Client: The target is an oxidoreductase from Thioclava: MTQIVSKDGFVADQFADLERLAPEDYRPGAALALGPTADPGALAEQLSSAPLVEITVGGFGDGREFSIGALLRRQGYRGHLRACGPLLVDQFRALIRCGFDDIALPDEMAERQPEAQWRAVPFETGYRARLLNA

The starting nanobody is: QVQLVESGGGLVQAGGSLRLSCAASGSNLDAYMQGWYRQAPGKQRELVAAIFINGLIIYADSVKGRFTLSRDNAKNTVYLQMNSLKPEDTAVYYCNVQSRRAYWGQGTQVTVSS

This is the structural model for those sequences.
Amino acid sequence: MTQIVSKDGFVADQFADLERLAPEDYRPGAALALGPTADPGALAEQLSSAPLVEITVGGFGDGREFSIGALLRRQGYRGHLRACGPLLVDQFRALIRCGFDDIALPDEMAERQPEAQWRAVPFETGYRARLLNA
Amino acid sequence: QVQLVESGGGLVQAGGSLRLSCAASGSNLDAYMQGWYRQAPGKQRELVAAIFINGLIIYADSVKGRFTLSRDNAKNTVYLQMNSLKPEDTAVYYCNVQSRRAYWGQGTQVTVSS
């Protein structure tokens, strides 16, 4: 079981009913499931029709999901980008800055880090506060 | 925020036709894909047809040659013409507008009787 965490807190999975398929089995319109060794440069066809890309993190401290996500955005992926796995609040914030839209956490991780921690982004420290006040 | 208005579902005999429409409206619409998914009870929601911002149209294999997606850019509306309908096309059809967020219509029932 997983919980979806966005900048707006815990949210329903808008893609819950879509099949998740690996690149080699991909069918247009399904969610594209990537592992930590994925090569975004080889995925142009799948990316063109994928409403969601889920990147499974390779383990605590791995970090390859950041590079994969950044490359997907630089290649022009315009859909929903999600990282899946045991992620911490600081990693969530970093993923958002790299172009991710949300994360999927195991329920056990979500229970240990209450929603208020995931939503806590001080206005005085974020670019959003500057944009809103400029 | 995006609002979707669907219409055109209903009951039809096998071999018949229906036309679905979905009008999308709202500010800040950054969609790259608009189209139709369908979901039968107990099944996963599957793509039926979609049109991309670059004009490319794709179809599920099960509907190629029978369904035609078209778009009226002035109205931000897509139409799904469904011909030669079969009982296996019976499902709730959902309009989808896809950007970094997914927007789904409430769904319209299409029932094809044998």
């Amino acid at each position: 079981m997983t919980q979806i965490v966005s900048k707006d807190g815990f949210v329903a999975d808008q893609f819950a009913d879509l099949e998740r398929l690996a690149p080699e089995d991909y069918r247009p319109g399904a969610a594209l499931a990537l592992g930590p060794t994925a090569d975004p440069g080889a995925l142009a066809e799948q990316l063109s029709s994928a409403p969601l890309v889920e990147i499974t993190v390779g383990g605590f401290g791995d970090g390859r999901e950041f590079s994969i996500g950044a490359l997907l955005r630089r290649q022009g992926y315009r859909g929903h980008l999600r990282a899946c796995g045991p992620l911490l609040v600081d990693q969530f914030r970093a993923l958002i800055r790299c172009g991710f839209d949300d994360i999927a956490l195991p329920d056990e991780m979500a229970e240990r880090q209450p929603e208020a921690q995931w939503r806590a982004v001080p206005f005085e420290t974020g670019y959003r506060a500057r944009l809103l006040n400029a | 925020q995006v609002q979707l208005v669907e219409s055109g579902g209903g009951l039809v005999q096998a071999g018949g036709s229906l036309r679905l429409s979905c009008a999308a409206s709202g500010s800040n619409l950054d969609a790259y894909m608009q189209g139709w998914y369908r979901q039968a009870p107990g099944k996963q929601r599957e793509l039926v047809a979609a049109i991309f911002i670059n004009g490319l149209i794709i179809y599920a294999d099960s509907v190629k040659g029978r369904f035609t997606l078209s778009r009226d850019n002035a109205k931000n509306t897509v139409y799904l013409q469904m011909n030669s309908l079969k009982p296996e096309d019976t499902a709730v059809y959902y309009c989808n507008v896809q950007s970094r967020r997914a927007y789904w219509g409430q769904g319209t029932q299409v029932t094809v009787s044998s």

Consultant: Every structure and binding outcome here is predicted, and none is measured.

Client: Is there any binding benefit from S99->T with A102->L in the binder's CDR3?

Consultant: None. The pair is a large predicted liability. In the parent, S99 grazes target R78, G79 and H80, while A102 rests on target F15 and hydrogen-bonds through its backbone to Q14. The mutant has no reliable placement. Larger side chains may crowd this loop, but neither mutation can be singled out.

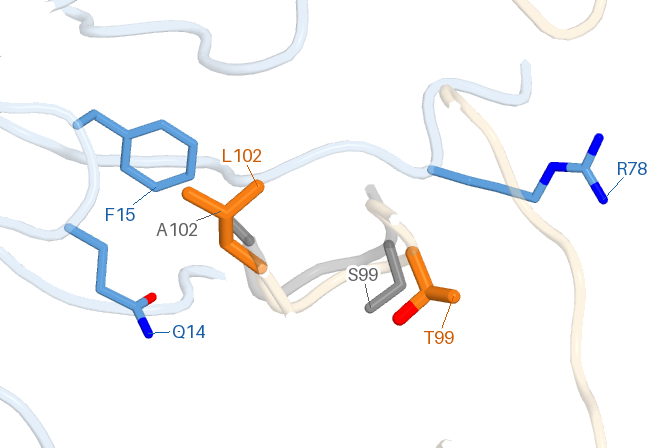
S99->T and A102->L near target Q14, F15 and R78, with old side chains gray, new ones orange and target residues blue. Dashes in these pictures mark polar contacts in a single prediction; a bond that most other predictions lack is treated as absent in the text.

Client: With Y32->F and S99->D, does the binder become less sticky?

Consultant: No, it is predicted to be stickier, and this mutant becomes the parent. In CDR1, F32 gives up tyrosine's hydrogen bond to the target's A50 backbone, but packs against S48, S49 and A50 as well as R78 and G79. D99 forms a salt bridge with target R78, which also gains a hydrogen bond from the binder's D30 backbone. Broader packing, charge pairing or both could account for the gain.

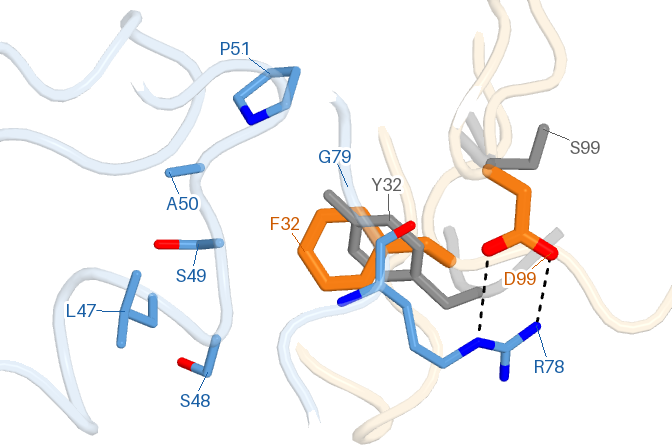
Y32->F and S99->D with target L47 through P51, R78 and G79.

Client: Does A31->I with F32->L leave binding unchanged?

Consultant: No, predicted binding falls sharply, and no convincing complex emerges. The parent's A31 only brushes target R78, whereas F32 covers a broad patch. Leucine may be a poor substitute for that flat ring, or isoleucine may crowd position 31.

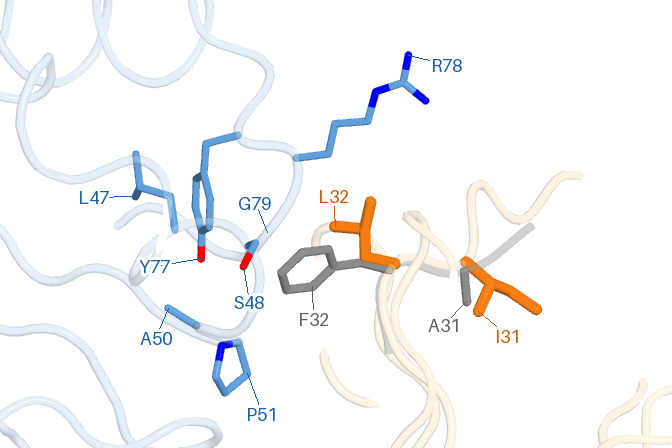
A31->I and F32->L beside target S48, A50, Y77 and R78.

Client: How does binding shift, if at all, with F32->T and M33->F?

Consultant: It shifts far downward in the prediction. The binder's F32 ring gives way to a small polar group, and M33, which lies against target P51, becomes bulkier and stiffer. Either could spoil the fit, though the mutant's placement is too uncertain to tell.

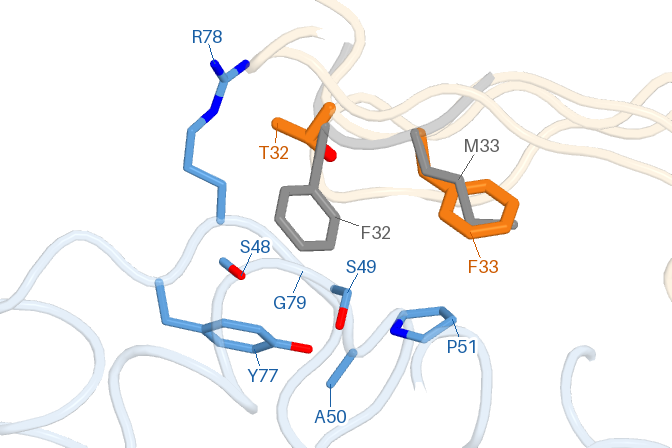
F32->T and M33->F overlaid on the parent's pose, near target S48 through P51 and R78.

Client: Is anything gained from A31->V with D99->P?

Consultant: No, the computed loss is large, with no dependable binding arrangement. Proline removes the charge that pairs D99 with target R78 and constrains the CDR3 backbone. Either effect might matter, as might valine's extra bulk near that same arginine.

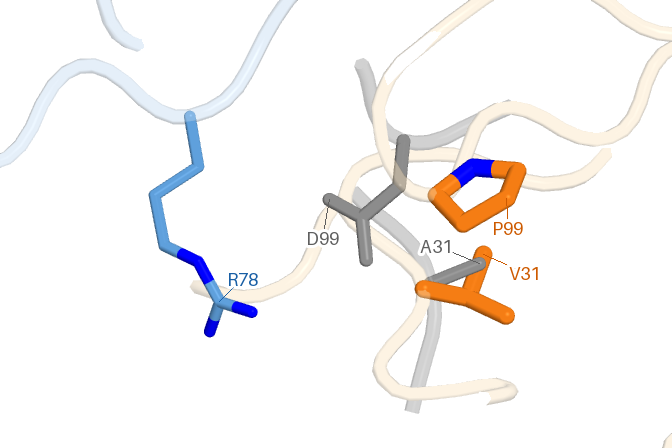
A31->V and D99->P next to target R78.

Client: Do I53->W and I58->V in CDR2 make the binder less sticky?

Consultant: No, it is modelled as stickier, and both mutations carry forward. I53 hardly reaches target R78, but W53 packs against it, and aromatic rings generally suit arginine's flat, charged end. V58 keeps isoleucine's contact with target P28. Binder Y37 regains a hydrogen bond to the target's G29 backbone, while D99 loses its salt bridge, so that bridge seems dispensable here. The two mutations' shares of the gain are unknown.

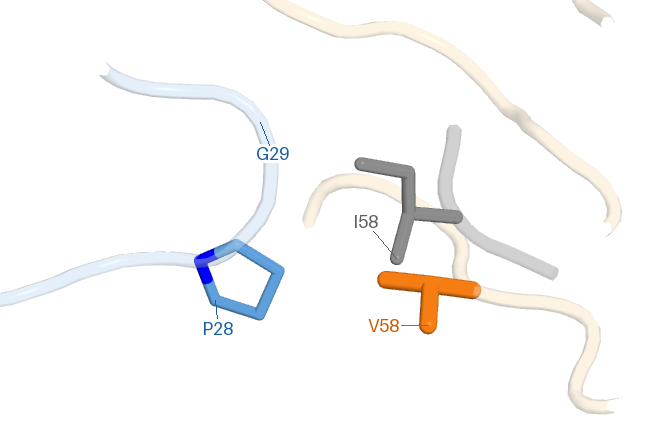
I58->V beside target P28 and G29.

Client: Is binding the same after R100->Y with R101->F?

Consultant: No, expected binding drops steeply, and the mutant cannot be placed with confidence. The parent's R100 makes a salt bridge with target D101 and a hydrogen bond to the target's G99 backbone, despite sitting near the target's positive R73. Binder R101 makes little contact. Losing R100's charge is a plausible cause, though this pair doesn't isolate it.

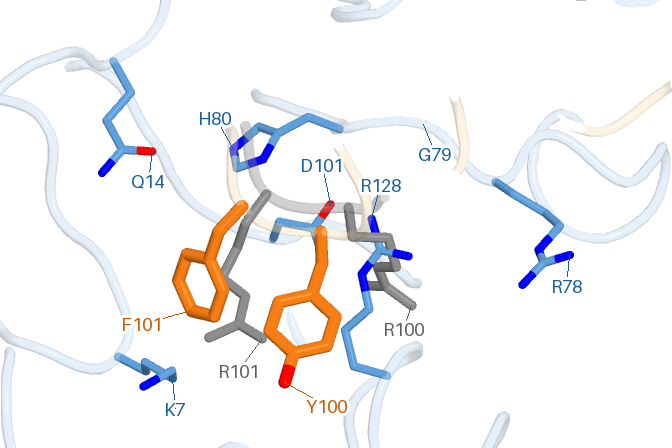
R100->Y and R101->F among target Q14, R78, H80 and D101.

Client: Which way does binding move, if at all, with R100->L alone?

Consultant: It moves far down in the prediction. Leucine cannot pair with target D101 and instead meets L131 and L132, with its backbone bonding to target R128. Binder F32 and A102 lose contacts too. This suggests the arginine anchors more than its own neighborhood.

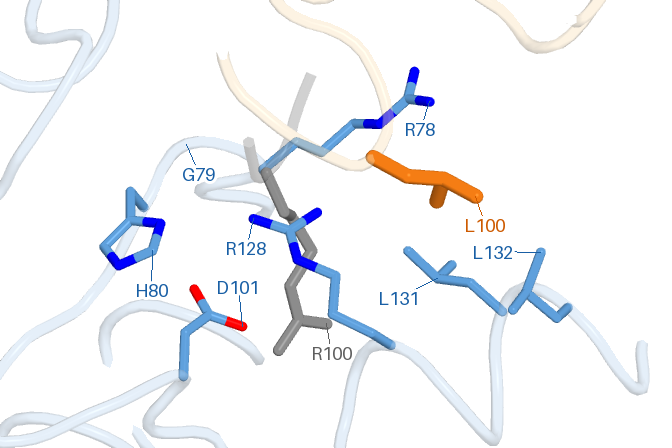
R100->L with target H80, D101, R128, L131 and L132.

Client: Any benefit from M33->I with A102->M?

Consultant: None, they carry a heavy predicted cost. I33 still touches target P51, and M102 keeps the backbone bond to target Q14 and the F15 packing while reaching P51. Those contacts don't explain the loss. Binder F32 does come away from target S48, S49 and P51, so the damage may be indirect.

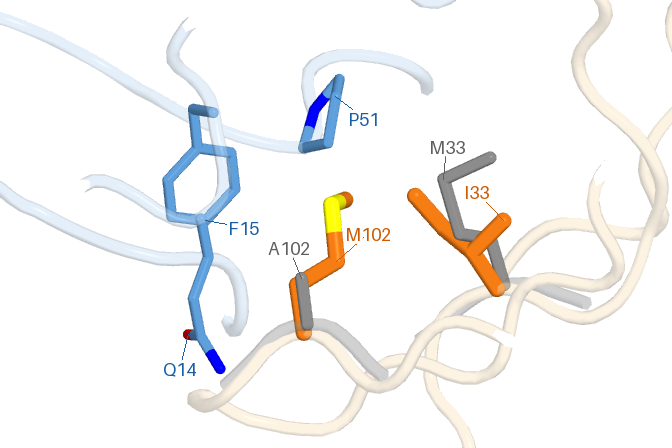
M33->I and A102->M around target Q14, F15 and P51.

Client: Does F52->W make the binder less sticky?

Consultant: Yes, it is predicted to be less sticky. This CDR2 position keeps its packing against target S49 and adds a hydrogen bond to the S48 backbone, but binder F32 loses touch with target S49 and P51. The larger ring may cost its neighbor more than the new bond returns.

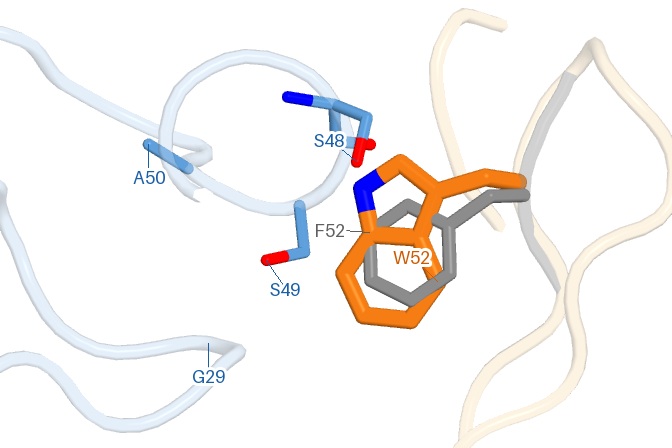
F52->W near target G29, S48, S49 and A50.

Client: Does F52->R leave binding unchanged?

Consultant: No, predicted binding rises greatly, making this mutant the parent. R52 still lies against target S49 and now hydrogen-bonds to S48. Binder F32 again loses target S49 and P51, so that loss alone cannot explain the tryptophan result. Here, though, F32 gains target Y77, and binder M33 moves from target P51 to S49. A flexible polar side chain may suit these serines better than a rigid ring.

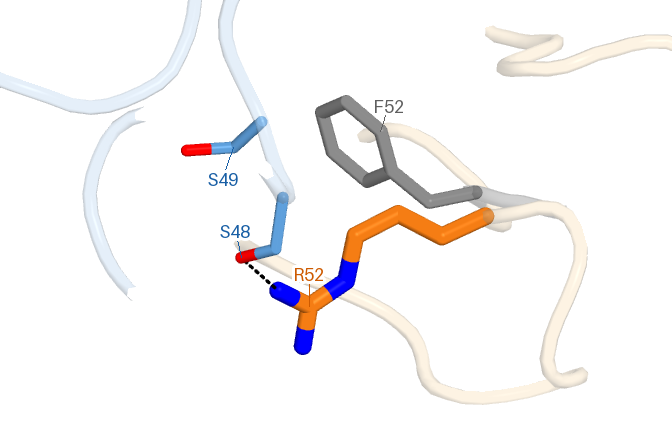
F52->R beside target S48 and S49.

Client: How, if at all, does binding shift with A31->H and D99->H?

Consultant: Computed binding shifts strongly downward, leaving no trustworthy pose. Both parent residues only skim target R78, so lost contacts explain little. There may simply be no room for the rings.

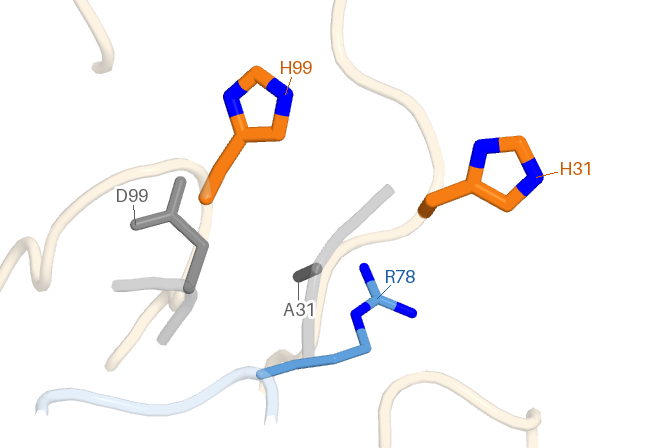
A31->H and D99->H overlaid on the parent's pose, by target R78.

Client: Does V58->M with R100->L bring any benefit?

Consultant: No, it is a major predicted setback, and the binder sits differently on the target. Position 58 trades target P28 for T56, and position 100 leaves target D101 for P86, M109 and R112. R100->L is already damaging alone, so methionine's part is unclear.

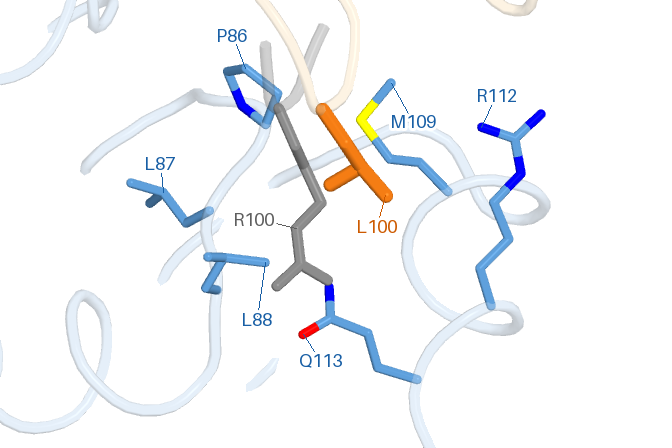
R100->L near target P86, M109 and R112, with the parent overlaid on the mutant's pose.

Client: With D30->N and F32->W, is the binder less sticky?

Consultant: Yes, far less by prediction, and no credible complex appears. The parent's D30 holds target R78 through a salt bridge and a backbone hydrogen bond, while F32 fits against target S48, A50, Y77, R78 and G79. Asparagine removes the charge, and tryptophan may overfill that patch.

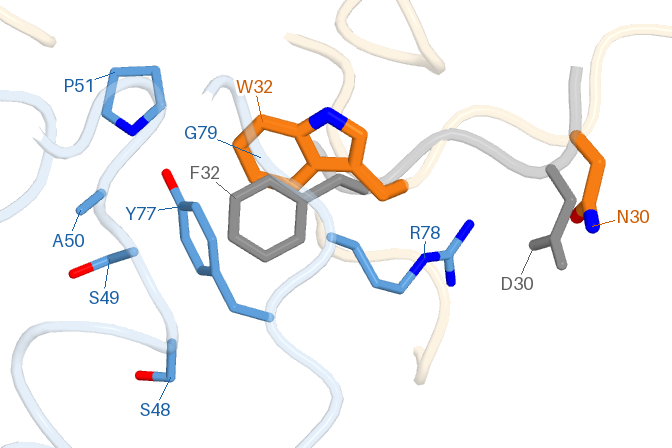
D30->N and F32->W overlaid on the parent's pose, with target S48, A50, Y77 and R78.

Client: Does binding hold steady with D30->Q and D99->G?

Consultant: No, modelled binding plunges, and the binder's position becomes uncertain. Two negative charges vanish near target R78, including the one in D30's salt bridge. Weaker attraction could be responsible, and glycine may also loosen CDR3.

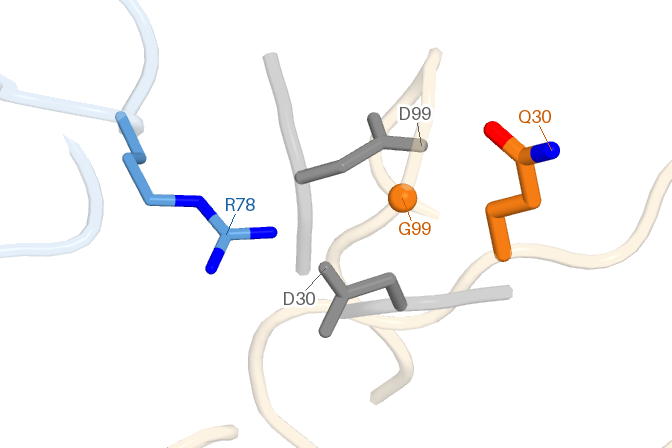
D30->Q and D99->G overlaid on the parent's pose, beside target R78.

Client: What shift, if any, comes with F32->E?

Consultant: A large downward one is predicted. Glutamate finds no lasting contact in place of the ring's packing, and the binder moves, losing the hydrogen bonds from D30 to target R78 and from R52 to target S48. Burying a charge is costly, and this single mutation suggests that packing at position 32 helps position the rest.

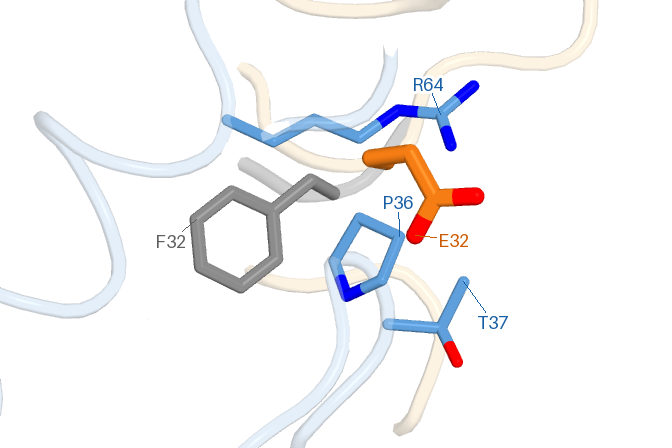
F32->E near target P36, T37 and R64, with the parent overlaid on the mutant's pose.

Client: Which design comes out best overall?

Consultant: The one carrying Y32->F, F52->R, I53->W, I58->V and S99->D, predicted to bind far better than the start: QVQLVESGGGLVQAGGSLRLSCAASGSNLDAFMQGWYRQAPGKQRELVAAIRWNGLIVYADSVKGRFTLSRDNAKNTVYLQMNSLKPEDTAVYYCNVQDRRAYWGQGTQVTVSS

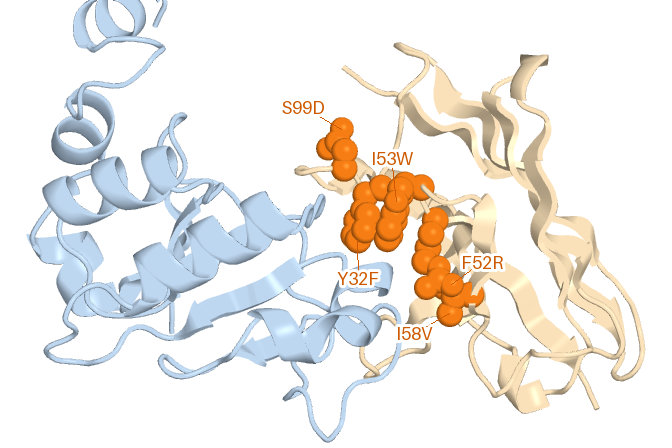
The final complex, with the target pale blue, the binder pale orange and side chains that differ from the start as orange spheres.

Client: So what does this target want from a binder?

Consultant: The predictions favor phenylalanine at 32 against the target's A50 and Y77 to G79, arginine at 52 for target S48 and S49, and arginine at 100 for target D101. Single mutations support all three. Around target R78, they favor the binder's acidic D30 and D99 and aromatic W53, though that evidence comes from paired mutations. The binder's framework Y37 and R45 bond to target G29 and D17, and its Q98, A102 and W104 hold target P51, F15 and Q14.

Avoid leucine at 100, glutamate at 32 and tryptophan at 52. More tentatively, the predictions favor keeping methionine at 33 and small side chains at 31 and 102.